# Side-chain replacements in a minibinder for HPPK

The target is 2-amino-4-hydroxy-6-hydroxymethyldihydropteridine pyrophosphokinase (HPPK), a bacterial enzyme of folate synthesis. Its site includes acidic D112 and D113, the strand running from V114 to N117, helical H129 and K130, and the loop spanning H147 to Q151.

Target sequence: MPGKASTVQFHTAYICVGSNLGAKLENCRQGIAELTRTTVTRLIDQSRIYKTEPVDYMDQDWFVNYVVKIETTLDPLSLLDRIESVEHDAGRVGDEVRFGPRVLDLDIILYDDVVMNHTRLVLPHPRMHKRRFVLKPLCDIDPYINHPVLQQNMQTLLEHLAEEGQGIRVLR

Starting binder: RREEEEEEEELDELYELIKEKIIEAGKKKKGKPDPNGYVRVKKFSAEELKYIVEEVLEEIEKEEKQ

The 66-residue binder meets this site mainly through its first helix and the following loop. All structures and outcomes here are model predictions, not experimental results. Each variant is compared with the template, the best design so far, and every replacement is in the binder.

## K42S/K62A

Does K42S/K62A sacrifice binding strength? No, predicted strength improves, and this variant becomes the template. In the loop, S42 keeps the backbone hydrogen bond to target D113 and trades lysine's packing for a further hydrogen bond. Position 62, in the second helix, has no lasting target contact either way. Serine is the likelier contributor, but neither replacement is tested alone.

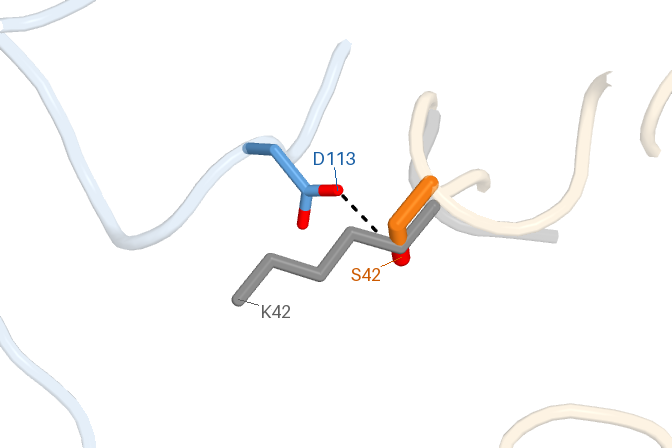
K42S beside target D113, with the old side chain gray, the new one orange and target residues blue. Dashes in these pictures mark polar contacts in a single prediction; the text goes by what most predictions agree on, which may be fewer bonds.

## R40S

Could R40S cost the binder some of its grip? Yes, the modelled grip loosens. Loop residue R40 forms salt bridges with target D112 and D113 and lies against V114. Serine manages only a hydrogen bond to D113, suggesting that this acidic patch favors a long, positive side chain.

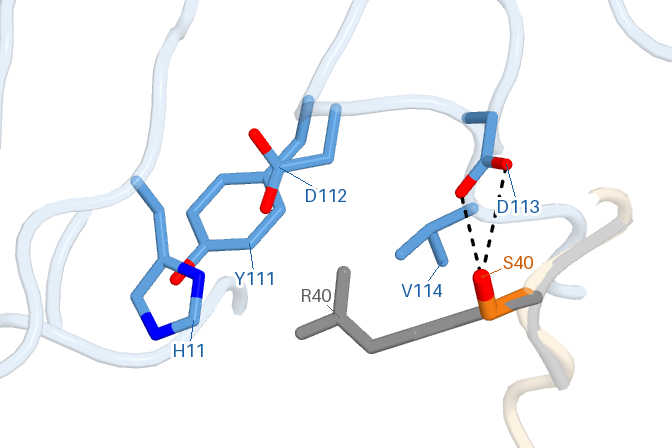
R40S near target D112, D113 and V114.

## Y38M/V39A

Does Y38M/V39A bring about stronger binding than the template's? No, predicted binding weakens greatly, and no reliable pose emerges. In the template's loop, Y38 touches target D75, P76, V114 and M116, while V39 pairs backbone to backbone with target V115. Alanine could keep that pairing but favors extended conformations less than valine; the two effects cannot be separated.

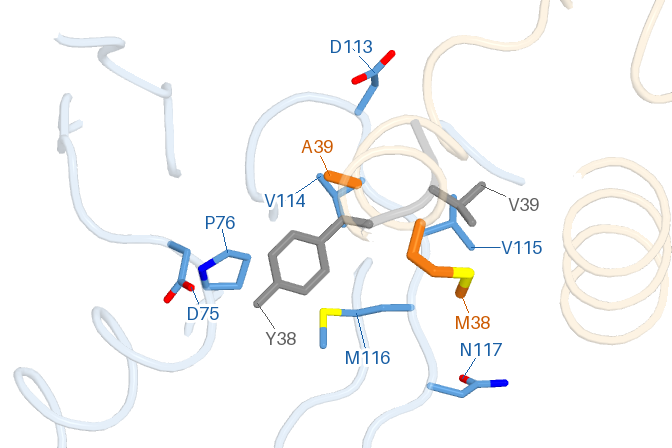
Y38M/V39A laid onto the template's pose, near target P76 and V114 to M116.

## Y15S

Assess whether Y15S damages binding. It does; predicted binding suffers. From the first helix, Y15 nestles among target H129, H147, V149 and L150, whereas serine reaches only L150. Other binder residues gain contacts, but apparently too little to make up for the ring.

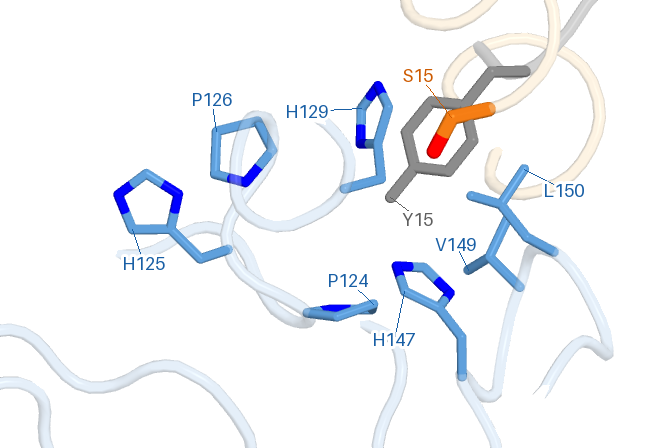
Y15S among target H129, H147, V149 and L150.

## E8Y

Does E8Y hurt binding? No, computed binding is essentially unchanged, and the template stays. This first-helix position gives up a salt bridge with target K130 but gains packing on K130 and L161 and a hydrogen bond to the A162 backbone. The exchange seems roughly even.

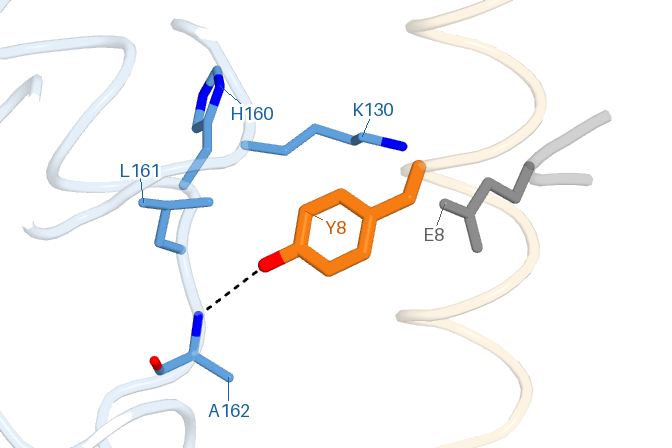
E8Y near target K130, L161 and A162.

## I22T

Does I22T sacrifice binding strength? Yes, predicted strength drops. I22, in the first helix, rests on target V115, which the smaller, more polar threonine hardly reaches. That valine probably needs a fuller nonpolar partner.

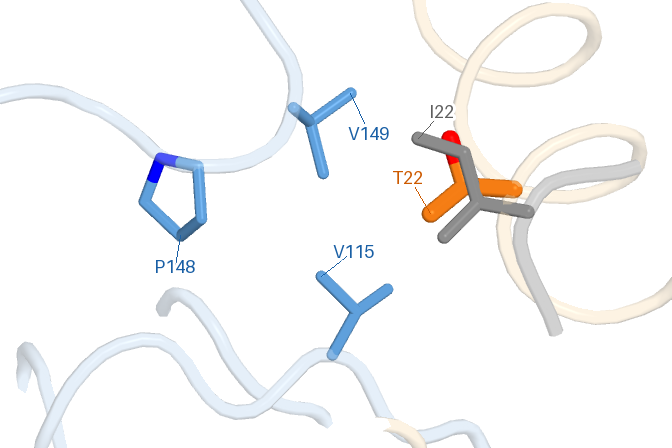
I22T beside target V115, P148 and V149.

## V41P

Could V41P cost the binder some of its grip? Yes, the predicted grip loosens drastically, leaving no dependable pose. The backbone of loop residue V41 hydrogen-bonds to target D113, and the residue also packs against P148. Proline lacks an amide hydrogen and restricts the backbone, which likely disrupts this pairing.

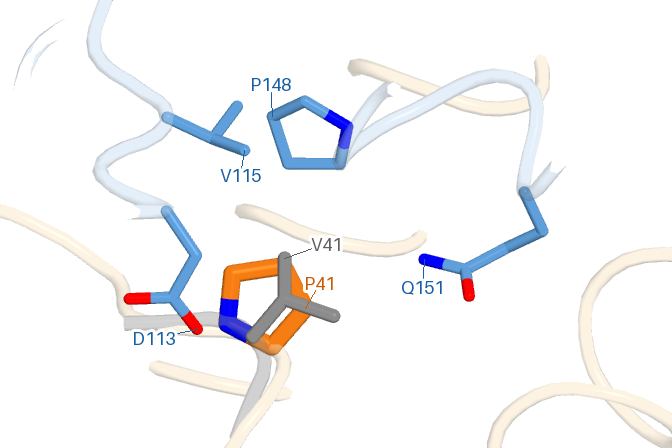
V41P near target D113 and P148.

## Y15W/I23V

Does Y15W/I23V bring about stronger binding? No, modelled binding is far weaker, with no trustworthy pose. Tryptophan may crowd the space Y15 occupies between target H129 and V149. Valine shortens first-helix I23, which lies across target V115, M116 and N117. Either or both could be responsible.

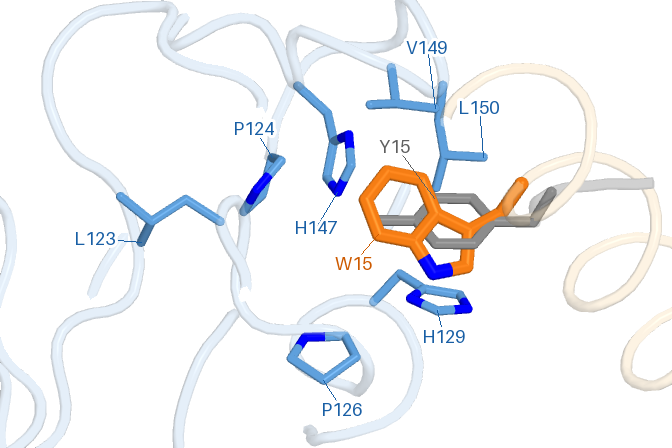
The Y15W replacement near target P124, H129, H147 and V149.

## Y15N/L49N

Assess whether Y15N/L49N damages binding. It does; predicted binding suffers severely, and the binder's placement becomes uncertain. Small polar groups replace both the Y15 ring and second-helix L49, which leans on target Q151. Losing the ring plausibly matters, as with Y15S, but L49N may contribute too.

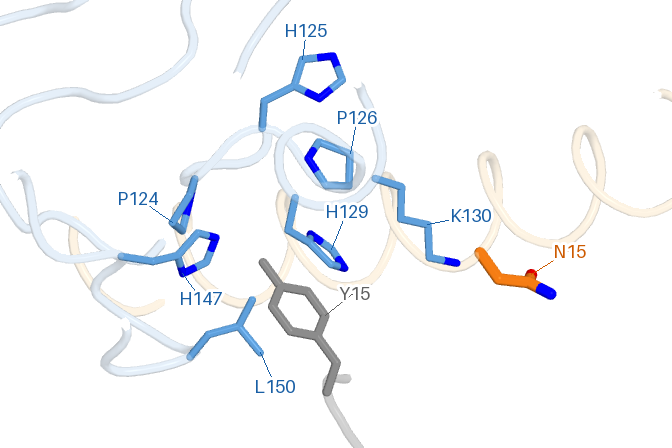
Y15N laid onto the template's pose, near target H129, H147 and L150.

## K19M

Does K19M hurt binding? Yes, it hurts predicted binding. K19, in the first helix, lays its chain along target V115, N117 and V149 and hydrogen-bonds to N117. Methionine touches target V122 and V149 but loses that bond, and the salt bridge from binder E8 to target K130 also disappears. A polar tip seems useful here.

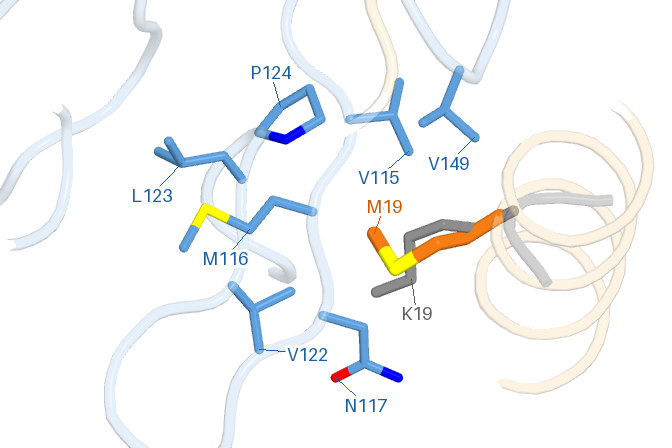
K19M among target V115, N117, V122 and V149.

## Y38H

Does Y38H sacrifice binding strength? Yes, computed strength falls steeply. Histidine retains packing on target P76, V114 and M116, losing only D75. So small a contact change does not explain so large a drop.

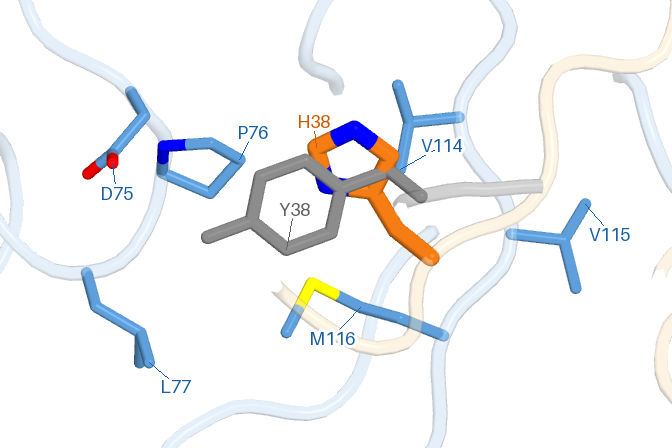
Y38H near target D75, P76, V114 and M116.

## R40L

Could R40L cost the binder some of its grip? Yes, the predicted grip loosens sharply. Leucine packs against target D113 but forms no salt bridges. It fares worse than serine, perhaps because it covers a charged group without offering even a hydrogen bond.

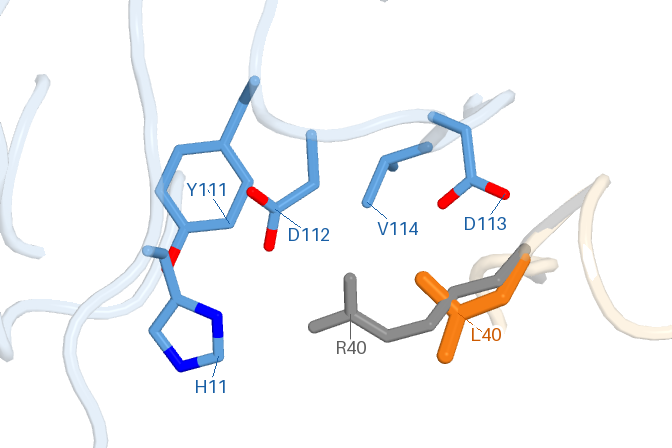
R40L beside target D112, D113 and V114.

## I23L

Does I23L bring about stronger binding? Yes, stronger binding is predicted, and this variant becomes the template. Leucine keeps target V115 while releasing M116 and N117. Along the same helix, binder E4 gains contact with target A162, and binder L11 and D12 with target H129, although E8 loses its salt bridge. Leucine suits helices better than isoleucine and may let this one settle more favorably.

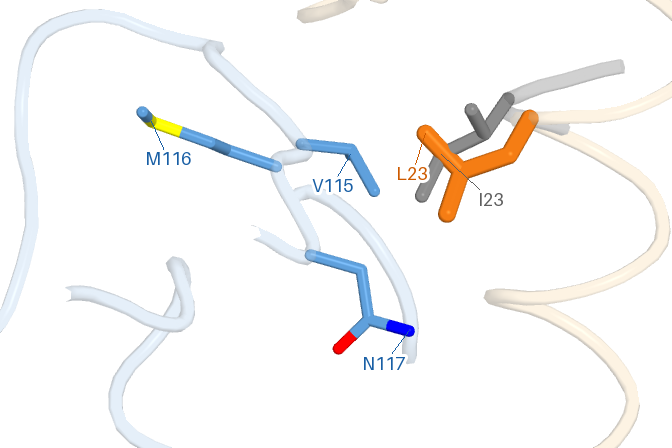
I23L beside target V115, M116 and N117.

## Y15W/R40V

Assess whether Y15W/R40V damages binding. It does; modelled binding suffers heavily. Tryptophan touches target P124, P126, H147 and V149, but loses H129, L150 and the hydrogen bond Y15 now makes to the P124 backbone. Valine merely grazes target D113 and V114, giving up arginine's salt bridges and its hydrogen bond to target H11. Both replacements plausibly contribute.

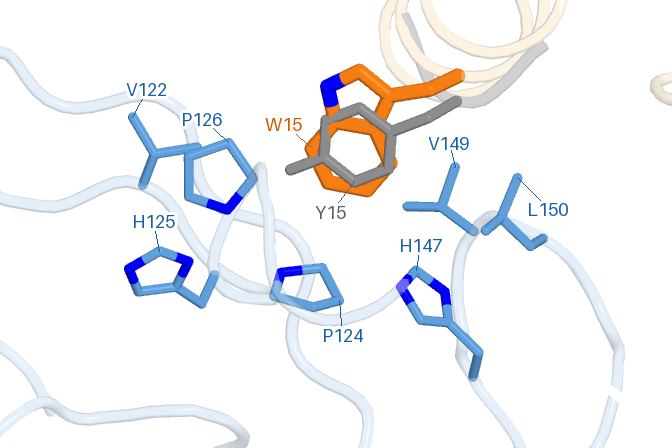
The Y15W replacement near target P124, P126, H147 and V149.

## L11Q

Does L11Q hurt binding? Yes, predicted binding declines. First-helix L11 sits against target H129 and L150, while glutamine holds no consistent contact. Neighboring binder D12 also loses its hydrogen bond to H129, so the nonpolar leucine may steady this stretch of helix.

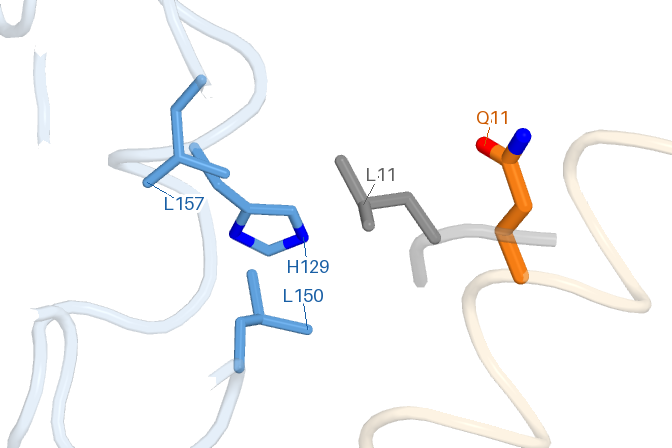
L11Q near target H129, L150 and L157.

## D12H/I22W

Does D12H/I22W sacrifice binding strength? Yes, predicted strength collapses, and no credible pose remains. Histidine removes the negative charge that first-helix D12 offers target K130, while tryptophan may be too bulky against target V115. Their separate costs are unknown.

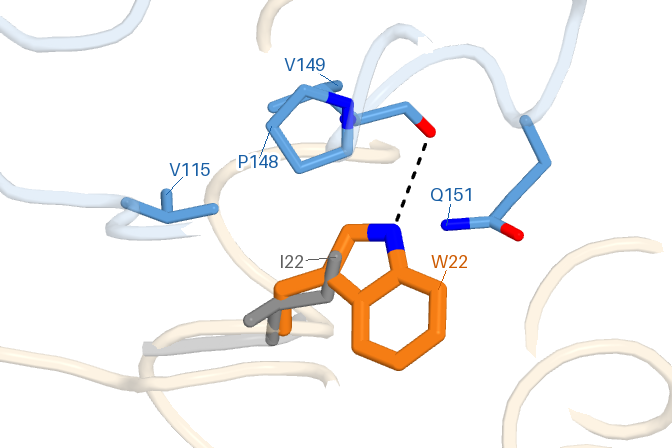
The I22W replacement near target V115, P148 and V149.

## Y38A

Could Y38A cost the binder some of its grip? No, the modelled grip tightens, and this variant becomes the template. Alanine keeps target M116 but lets go of P76 and V114, while binder N36 gains contact with target H118. The ring is evidently dispensable, and removing it may let the loop shift, though the contacts leave histidine's poor result unexplained.

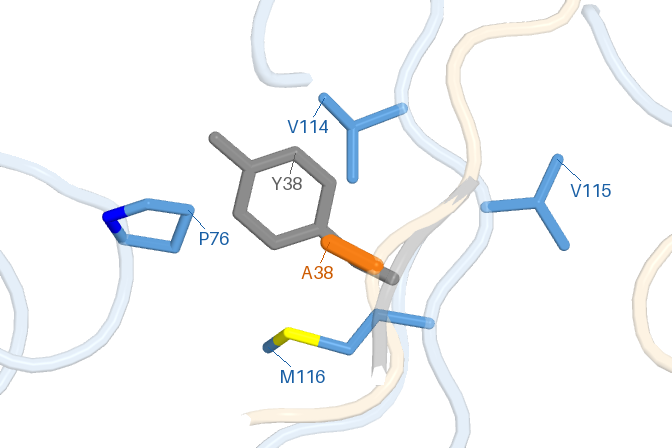
Y38A near target P76, V114 and M116.

## I18M

Does I18M bring about stronger binding? No; predicted binding roughly matches that of the template, which is kept. Both side chains reach target V149 from the first helix, although binder K19 loses touch with target V115. Either nonpolar shape appears adequate.

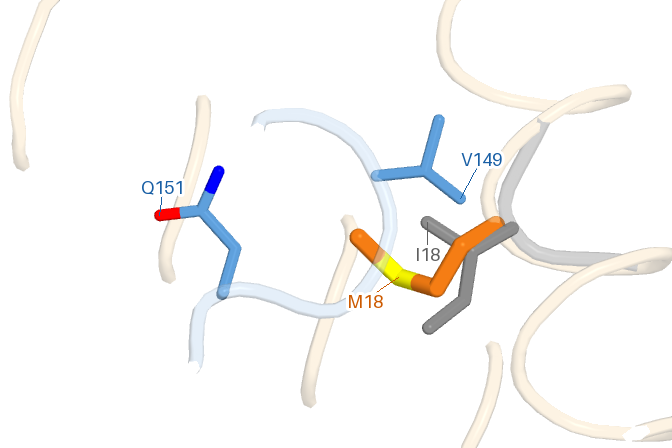
I18M beside target V149 and Q151.

## D12E

Assess whether D12E damages binding. It does; predicted binding suffers. Glutamate keeps the salt bridge with target K130 but loses the packing there and the hydrogen bond to H129. Binder L11, L14 and Y15 also shed contacts, suggesting that length matters as well as charge.

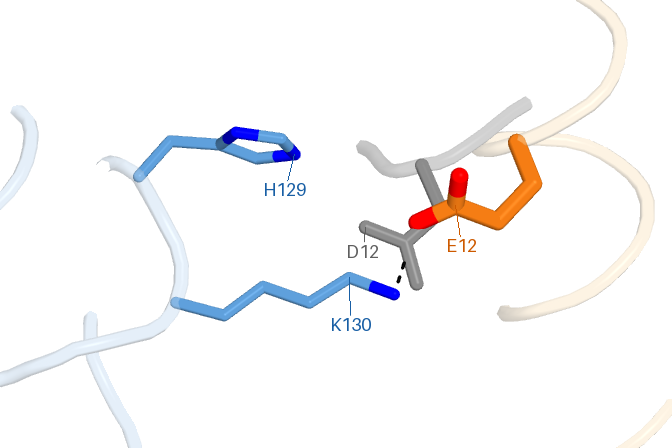
D12E beside target H129 and K130.

## The resulting design

The best design carries I23L, Y38A, K42S and K62A. Its predicted binding is far better than the starting binder's, and its interface is modelled with confidence.

Final sequence: RREEEEEEEELDELYELIKEKILEAGKKKKGKPDPNGAVRVSKFSAEELKYIVEEVLEEIEAEEKQ

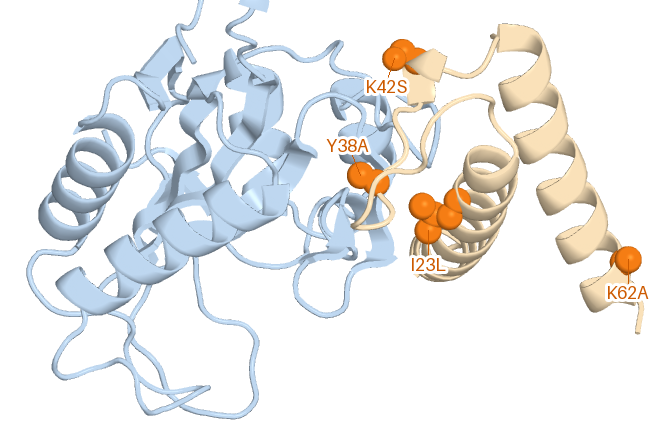
The whole final complex, with the target pale blue, the binder pale orange and side chains that differ from the start as orange spheres.

## What this target wants

In the binder's first helix, the predictions favor nonpolar L11 against target H129 and L150, the short acid D12 at H129 and K130, and tyrosine at 15 among P124, H129, H147, V149 and L150. They favor lysine at 19 for target N117, and I22 and L23 over target V115. Positions 8 and 18 tolerate tyrosine and methionine, respectively.

In the binder's loop, they favor alanine at 38, backbone pairing through V39 and V41, and arginine at 40 for target D112 and D113. Serine at 42 also suits D113, though it is only tested alongside K62A.

They disfavor polar replacements at 11 and 22, a longer acid at 12, small side chains at 15, methionine at 19, histidine at 38, uncharged residues at 40 and proline at 41. Tryptophan at 15 or 22 also looks risky, although it appears only in paired replacements.